The target is a DNA binding protein with this sequence: MPINLKIRKNEADKPKVKEIQDGYFFKRHNDVRIIRELESGVCCTIDLSDLSIRYYVNMQELKKMLSDWGSEVEIIRPKQANVNIGFEWRDAK

The starting design is an 86-residue minibinder: PARELERLFDRLIRQLPPEYRGYIREIMRHWRHERREFERLGRRLREEGASEREMRSWYREYMDMFPRYAKVAEAIYRYIMREVNA

This is the structural model for those sequences.
């Protein structure tokens, strides 16, 4: 019996942790967060439901954490989220 | 480790010009919130009968929070001081 190594088309098209940058999202269980990078190089993740914030020293450390979580995490590109997520506290009106 | 992190926050705040201290206080506030939420998660896991392996994983992630926030605070501090001294 041959080993079945077929990669599903959706899995081949899924964003990888390596490509993450400012504005990406991730989902773990029911927790969905947007990733933001500050000018200092510090990153934060903001929970979309309650706006709680977690900080990470840089993007590399955040990516390491996401990689450690492995299959529990789904990476989401900004286009897929279609969004001005978060606060435009200086909004147009 | 929480006590050591509180001492670090105090030290960094004292070293900053008054108008920049709020940045470190904001990091403190978010760390305290994350700590509370994670402690609630740990209690819920125990109530739901989580395995010993799951509880060890939770403990590791919980304890990693403190050095992470120490590094974040120091990074923000250094960024501010670079801008102040430029």
């Amino acid at each position: 019996m041959p080993i079945n190594l077929k990669i599903r088309k959706n899995e081949a098209d899924k964003p990888k942790v390596k490509e993450i940058q400012d504005g990406y999202f991730f989902k773990r269980h029911n927790d969905v967060r947007i990733i933001r990078e500050l000018e200092s190089g510090v990153c934060c993740t903001i929970d979309l439901s309650d706006l709680s914030i977690r900080y990470y020293v840089n993007m590399q450390e955040l990516k390491k954490m996401l990689s450690d979580w492995g299959s529990e995490v789904e990476i989401i590109r900004p286009k897929q989220a279609n969004v001005n997520i978060g606060f435009e506290w200086r909004d147009a009106k | 480790p929480a006590r050591e992190l509180e001492r670090l926050f105090d030290r960094l705040i004292r070293q900053l010009p008054p108008e920049y201290r709020g940045y470190i206080r904001e990091i403190m506030r978010h760390w305290r919130h994350e700590r509370r939420e994670f402690e609630r998660l740990g209690r819920r896991l125990r109530e739901e009968g989580a395995s010993e392996r799951e509880m060890r994983s939770w403990y590791r992630e919980y304890m990693d929070m403190f050095p992470r926030y120490a590094k974040v605070a120091e990074a923000i501090y250094r960024y501010i001081m670079r801008e102040v001294n430029a």

All structures and changes in binding described here come from computation, not measurement.

Round 1 tests E61A, which produces much weaker predicted binding to the target. In the starting design, Glu61 on the binder's third helix forms a salt bridge with target Arg28. Alanine has neither the charge nor the reach for this pairing, which may explain the loss, although the variant cannot be placed reliably on the target. The starting sequence remains the working design.

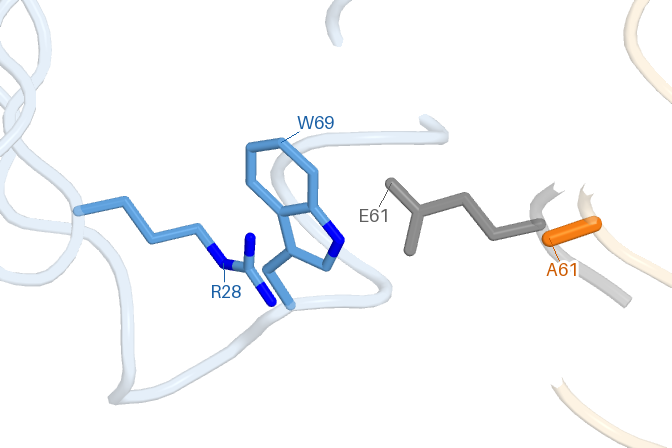
E61A is shown with target Arg28 and Trp69, with the old side chain in gray, the new one in orange and target residues in blue. Each close-up shows one of several predicted models, with close polar atoms joined by dashes; the description keeps to bonds found in a majority of the models.

In round 2, the binder carrying A73L shows a large loss of predicted affinity compared with the working design. Binder Ala73, on helix 3, makes no consistent contact with the target, and the variant has no dependable bound model, so contacts do not explain the result. A bulkier side chain here might disturb the packing of the binder's own helices.

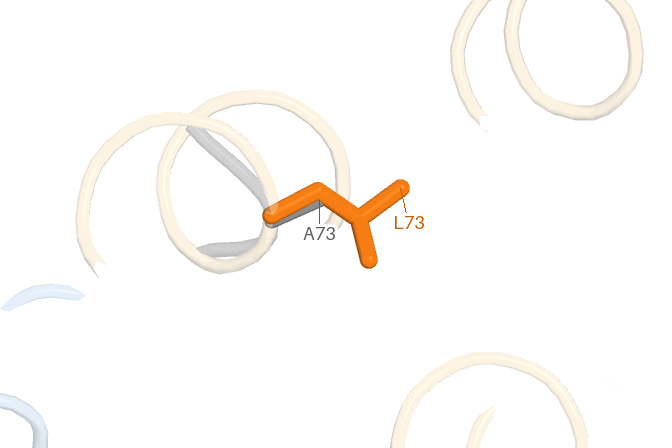
A73L is superimposed on the working design's pose, with no target residue near enough to be drawn.

In round 3, variant R68K is predicted to behave as a severely compromised binder. Arg68, on binder helix 3, hydrogen bonds to the backbone of target Tyr55 and lies against target Tyr56. Lysine preserves the positive charge, yet no convincing complex emerges. The position probably depends on arginine's longer reach and its flat guanidinium group, which suits both hydrogen bonding and contact with an aromatic ring.

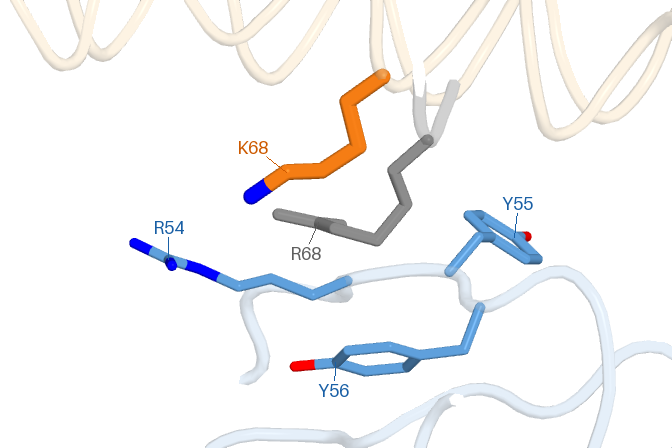
R68K is shown with target Arg54, Tyr55 and Tyr56.

Round 4 introduces E34Y, which is computed to be very harmful to binding. Glu34, on binder helix 2, rests against target Arg54 and forms a salt bridge with it. Tyrosine can stack on arginine but offers no countercharge, and the variant's placement becomes uncertain. Lost charge pairing, added bulk or both could be responsible.

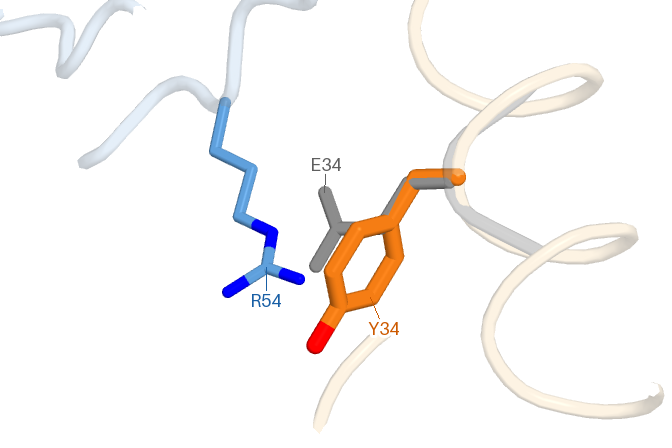
E34Y is superimposed on the working design's pose beside target Arg54.

Following E61F in round 5, predicted binding is sharply reduced. A large hydrophobic ring replaces the helix 3 carboxylate that pairs with target Arg28, and no reliable bound arrangement results. Since small alanine and large phenylalanine both fare badly, the missing acidic group is a likelier cause than side-chain size.

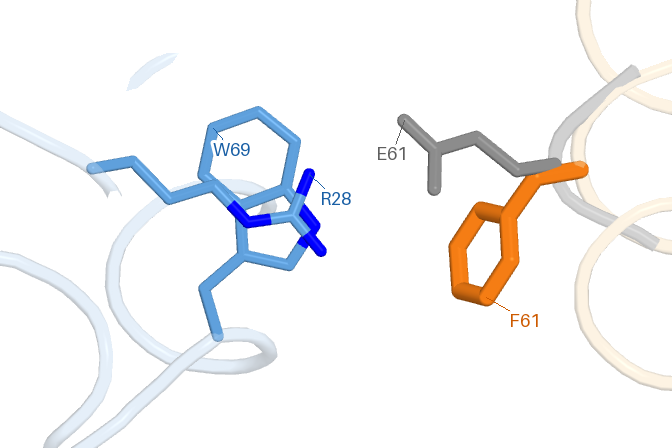
E61F is superimposed on the working design's pose near target Arg28 and Trp69.

The Y69V variant of round 6 is dropped, as it is predicted to bind the target far worse. Binder Tyr69, on helix 3, presses against target Tyr55 and hydrogen bonds to that residue's backbone. Valine is short, has no side-chain hydrogen bond donor and is less suited to a helix. Any of these could matter, and the modelled complex is too uncertain to separate them.

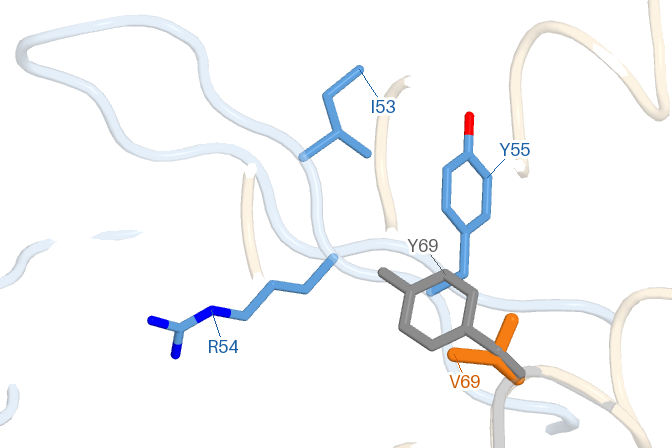
Y69V is superimposed on the working design's pose with target Ile53, Arg54 and Tyr55.

In round 7, Y69Q produces much weaker predicted binding. Glutamine can donate a hydrogen bond, as binder Tyr69 does to the backbone of target Tyr55, but the variant finds no well-defined position on the target. A shorter, flexible polar side chain apparently cannot replace a hydroxyl held out on a rigid ring.

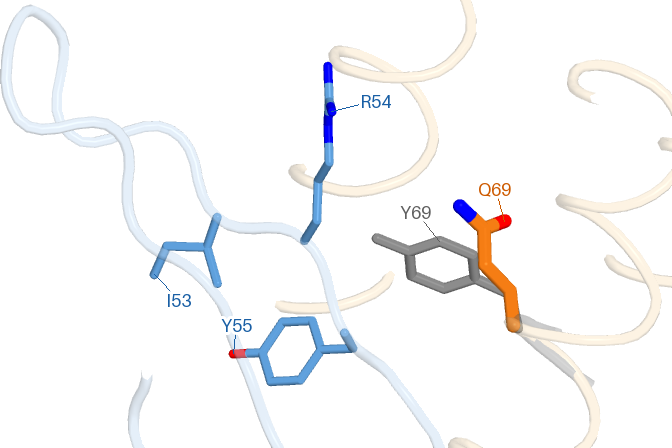
Y69Q is overlaid on the working design's pose beside target Ile53, Arg54 and Tyr55.

In round 8, the binder carrying Y69F shows a steep fall in computed affinity relative to the working design. This substitution keeps the ring and removes only the hydroxyl, yet it too leaves the binding mode unresolved. Together with the valine and glutamine results, this suggests that binder position 69 needs a precisely placed hydrogen bond to the backbone of target Tyr55, and that aromatic contact alone is insufficient.

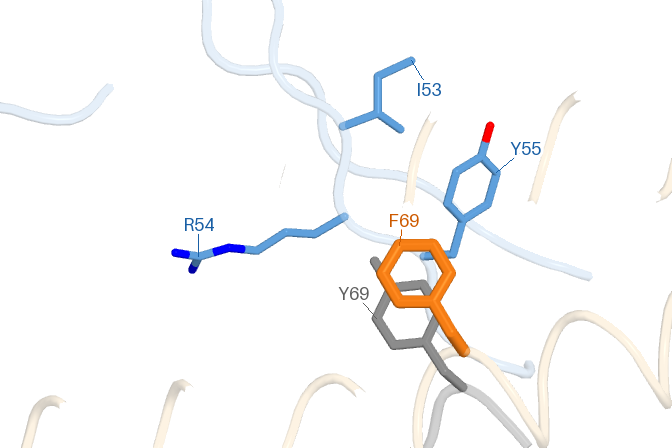
Y69F is shown with target Ile53, Arg54 and Tyr55.

In round 9, variant Y79K behaves as an improved binder in the predictions. Tyr79, toward the end of binder helix 3, contacts target Glu39 and Ser40 and hydrogen bonds to the glutamate. Lys79 still lies against both residues but loses the hydrogen bond, and binder Ile76 loses contact with target Val42. A positive charge near target Glu39 may help, but no salt bridge is modelled, so the contacts do not readily explain the gain. Y79K enters the working design.

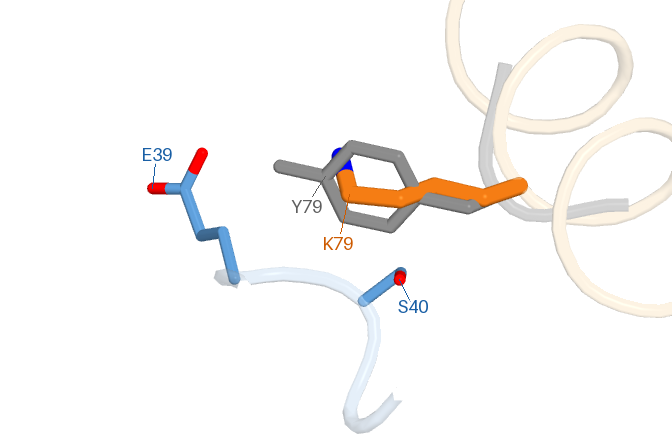
Y79K is shown with target Glu39 and Ser40.

Round 10 tests I27L, which is predicted to harm binding. Ile27, on binder helix 2, sits against target Tyr55, and leucine keeps that contact, so no lost partner accounts for the decline. The two side chains are equal in size but branch differently, which suggests that isoleucine fits the space beside the ring better.

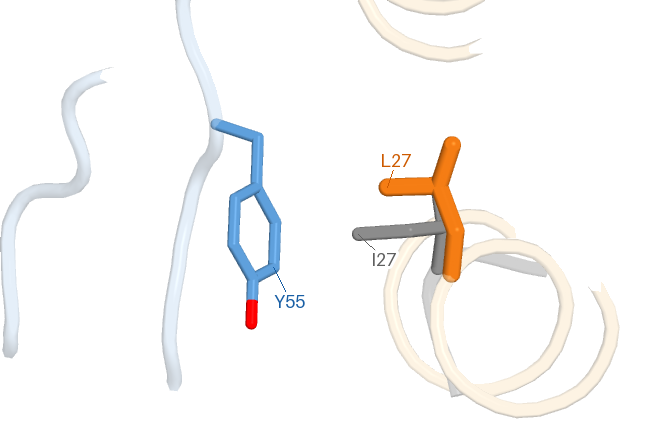
I27L is shown beside target Tyr55.

After H30R is introduced in round 11, computed binding is greatly reduced. His30, on binder helix 2, touches Ile53 and Tyr55 on a target strand, whereas the arginine variant has no trustworthy bound structure. A long, charged side chain may be hard to accommodate against these largely nonpolar residues, particularly with positively charged target Arg54 nearby.

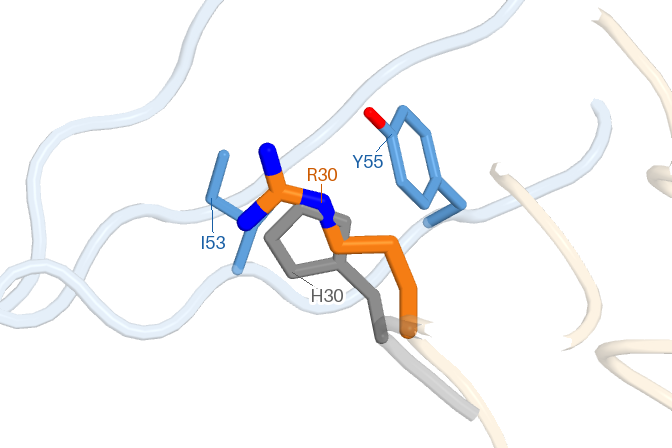
H30R is shown with target Ile53 and Tyr55.

The I27F variant of round 12 is set aside, with far worse predicted binding than the working design. Phenylalanine might in principle stack with target Tyr55, which binder Ile27 contacts, but no credible complex is obtained. As with leucine, hydrophobicity seems insufficient, and the larger ring may crowd the site.

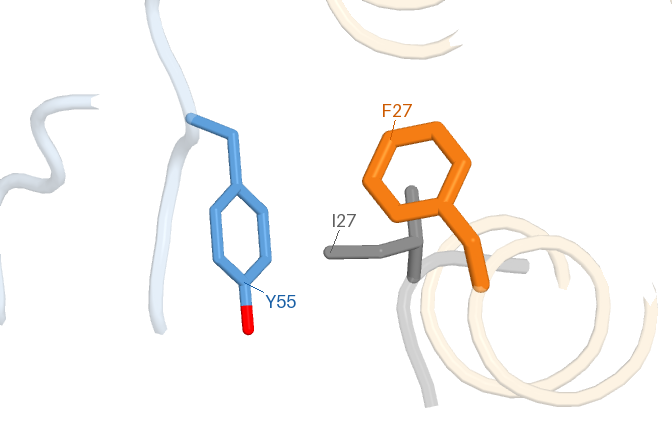
I27F is shown beside target Tyr55.

In round 13, I27E produces much weaker modelled binding. The substitution puts a carboxylate where the binder's isoleucine offers a nonpolar surface to target Tyr55, and the variant cannot be positioned with confidence. The cost of burying a charge without a partner is a plausible cause.

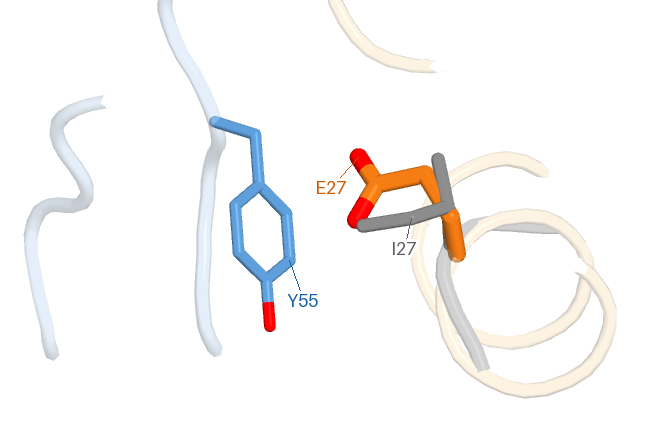
I27E is superimposed on the working design's pose next to target Tyr55.

In round 14, the binder carrying F38Y shows a gain in predicted affinity over the working design. Phe38, on binder helix 2, has no persistent target contact, and Tyr38 only grazes target Arg28 and Arg54. Its neighbor, binder Glu37, gains a salbridge-forming position at target Arg54, while also approaching the like-charged target Asp50. The benefit may therefore be indirect, with the new charge pair outweighing the repulsion. F38Y is carried forward alongside Y79K.

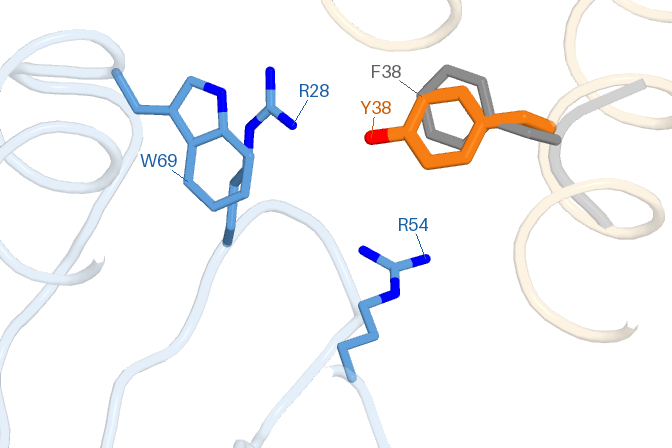
F38Y is shown with target Arg28, Arg54 and Trp69.

Round 15 applies I27F to the updated working design, and the variant is predicted to be a badly compromised binder. The defined contact between binder Ile27 and target Tyr55 again gives way to an uncertain complex. Binder Tyr38 does not rescue the substitution, consistent with a local problem of fit.

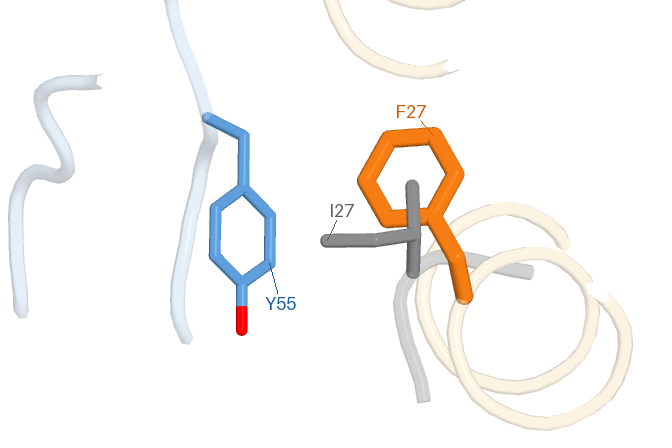
I27F is shown with target Tyr55.

Round 16 introduces H30A, which is predicted to benefit binding. Binder Ala30 keeps the histidine's contact with target Tyr55 but gives up the one with target Ile53. One helical turn away, binder Glu26 now lies against target Tyr55 and hydrogen bonds to it, while binder Glu37 comes near another like charge, target Asp47. A smaller side chain may let helix 2 settle more closely around the tyrosine, which would also fit the poor result with arginine. H30A joins the working design.

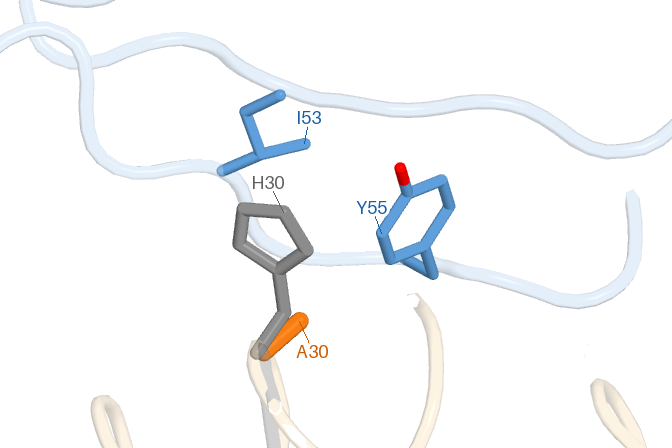
H30A is shown with target Ile53 and Tyr55.

The best design of the series combines H30A, F38Y and Y79K, has a confidently modelled interface and is predicted to bind far better than the start: PARELERLFDRLIRQLPPEYRGYIREIMRAWRHERREYERLGRRLREEGASEREMRSWYREYMDMFPRYAKVAEAIYRKIMREVNA

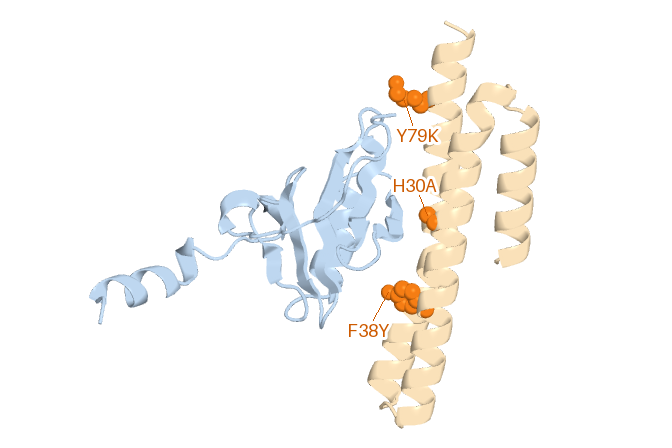
The whole final complex is shown with the target in pale blue, the binder in pale orange and the side chains changed by H30A, F38Y and Y79K as orange spheres.

The predictions favor a binder that surrounds target Tyr55 and engages its backbone. On binder helix 3, Arg68 and Tyr69 supply the backbone hydrogen bonds, and even their close relatives, lysine and phenylalanine, are poor replacements. On helix 2, the preferred surface combines β-branched Ile27, small Ala30 and hydrogen-bonding Glu26. Acidic binder residues meet the target's arginines: Glu34 and Glu37 pair with Arg54, and Glu61 pairs with Arg28 while also hydrogen bonding to target Trp69 in the final model.

Tyrosine is favored over phenylalanine at binder position 38, and lysine over tyrosine at 79, for less certain reasons. In the final model, binder Lys79 touches target Ser40, binder Lys71 and Val72 cover target Val57, and binder Ile76 again meets target Val42, although positions 71, 72 and 76 are untested. The predictions argue against removing the acids at binder positions 34 and 61, altering the donors at 68 and 69, changing the shape or charge at 27, and adding bulk at 30 or 73.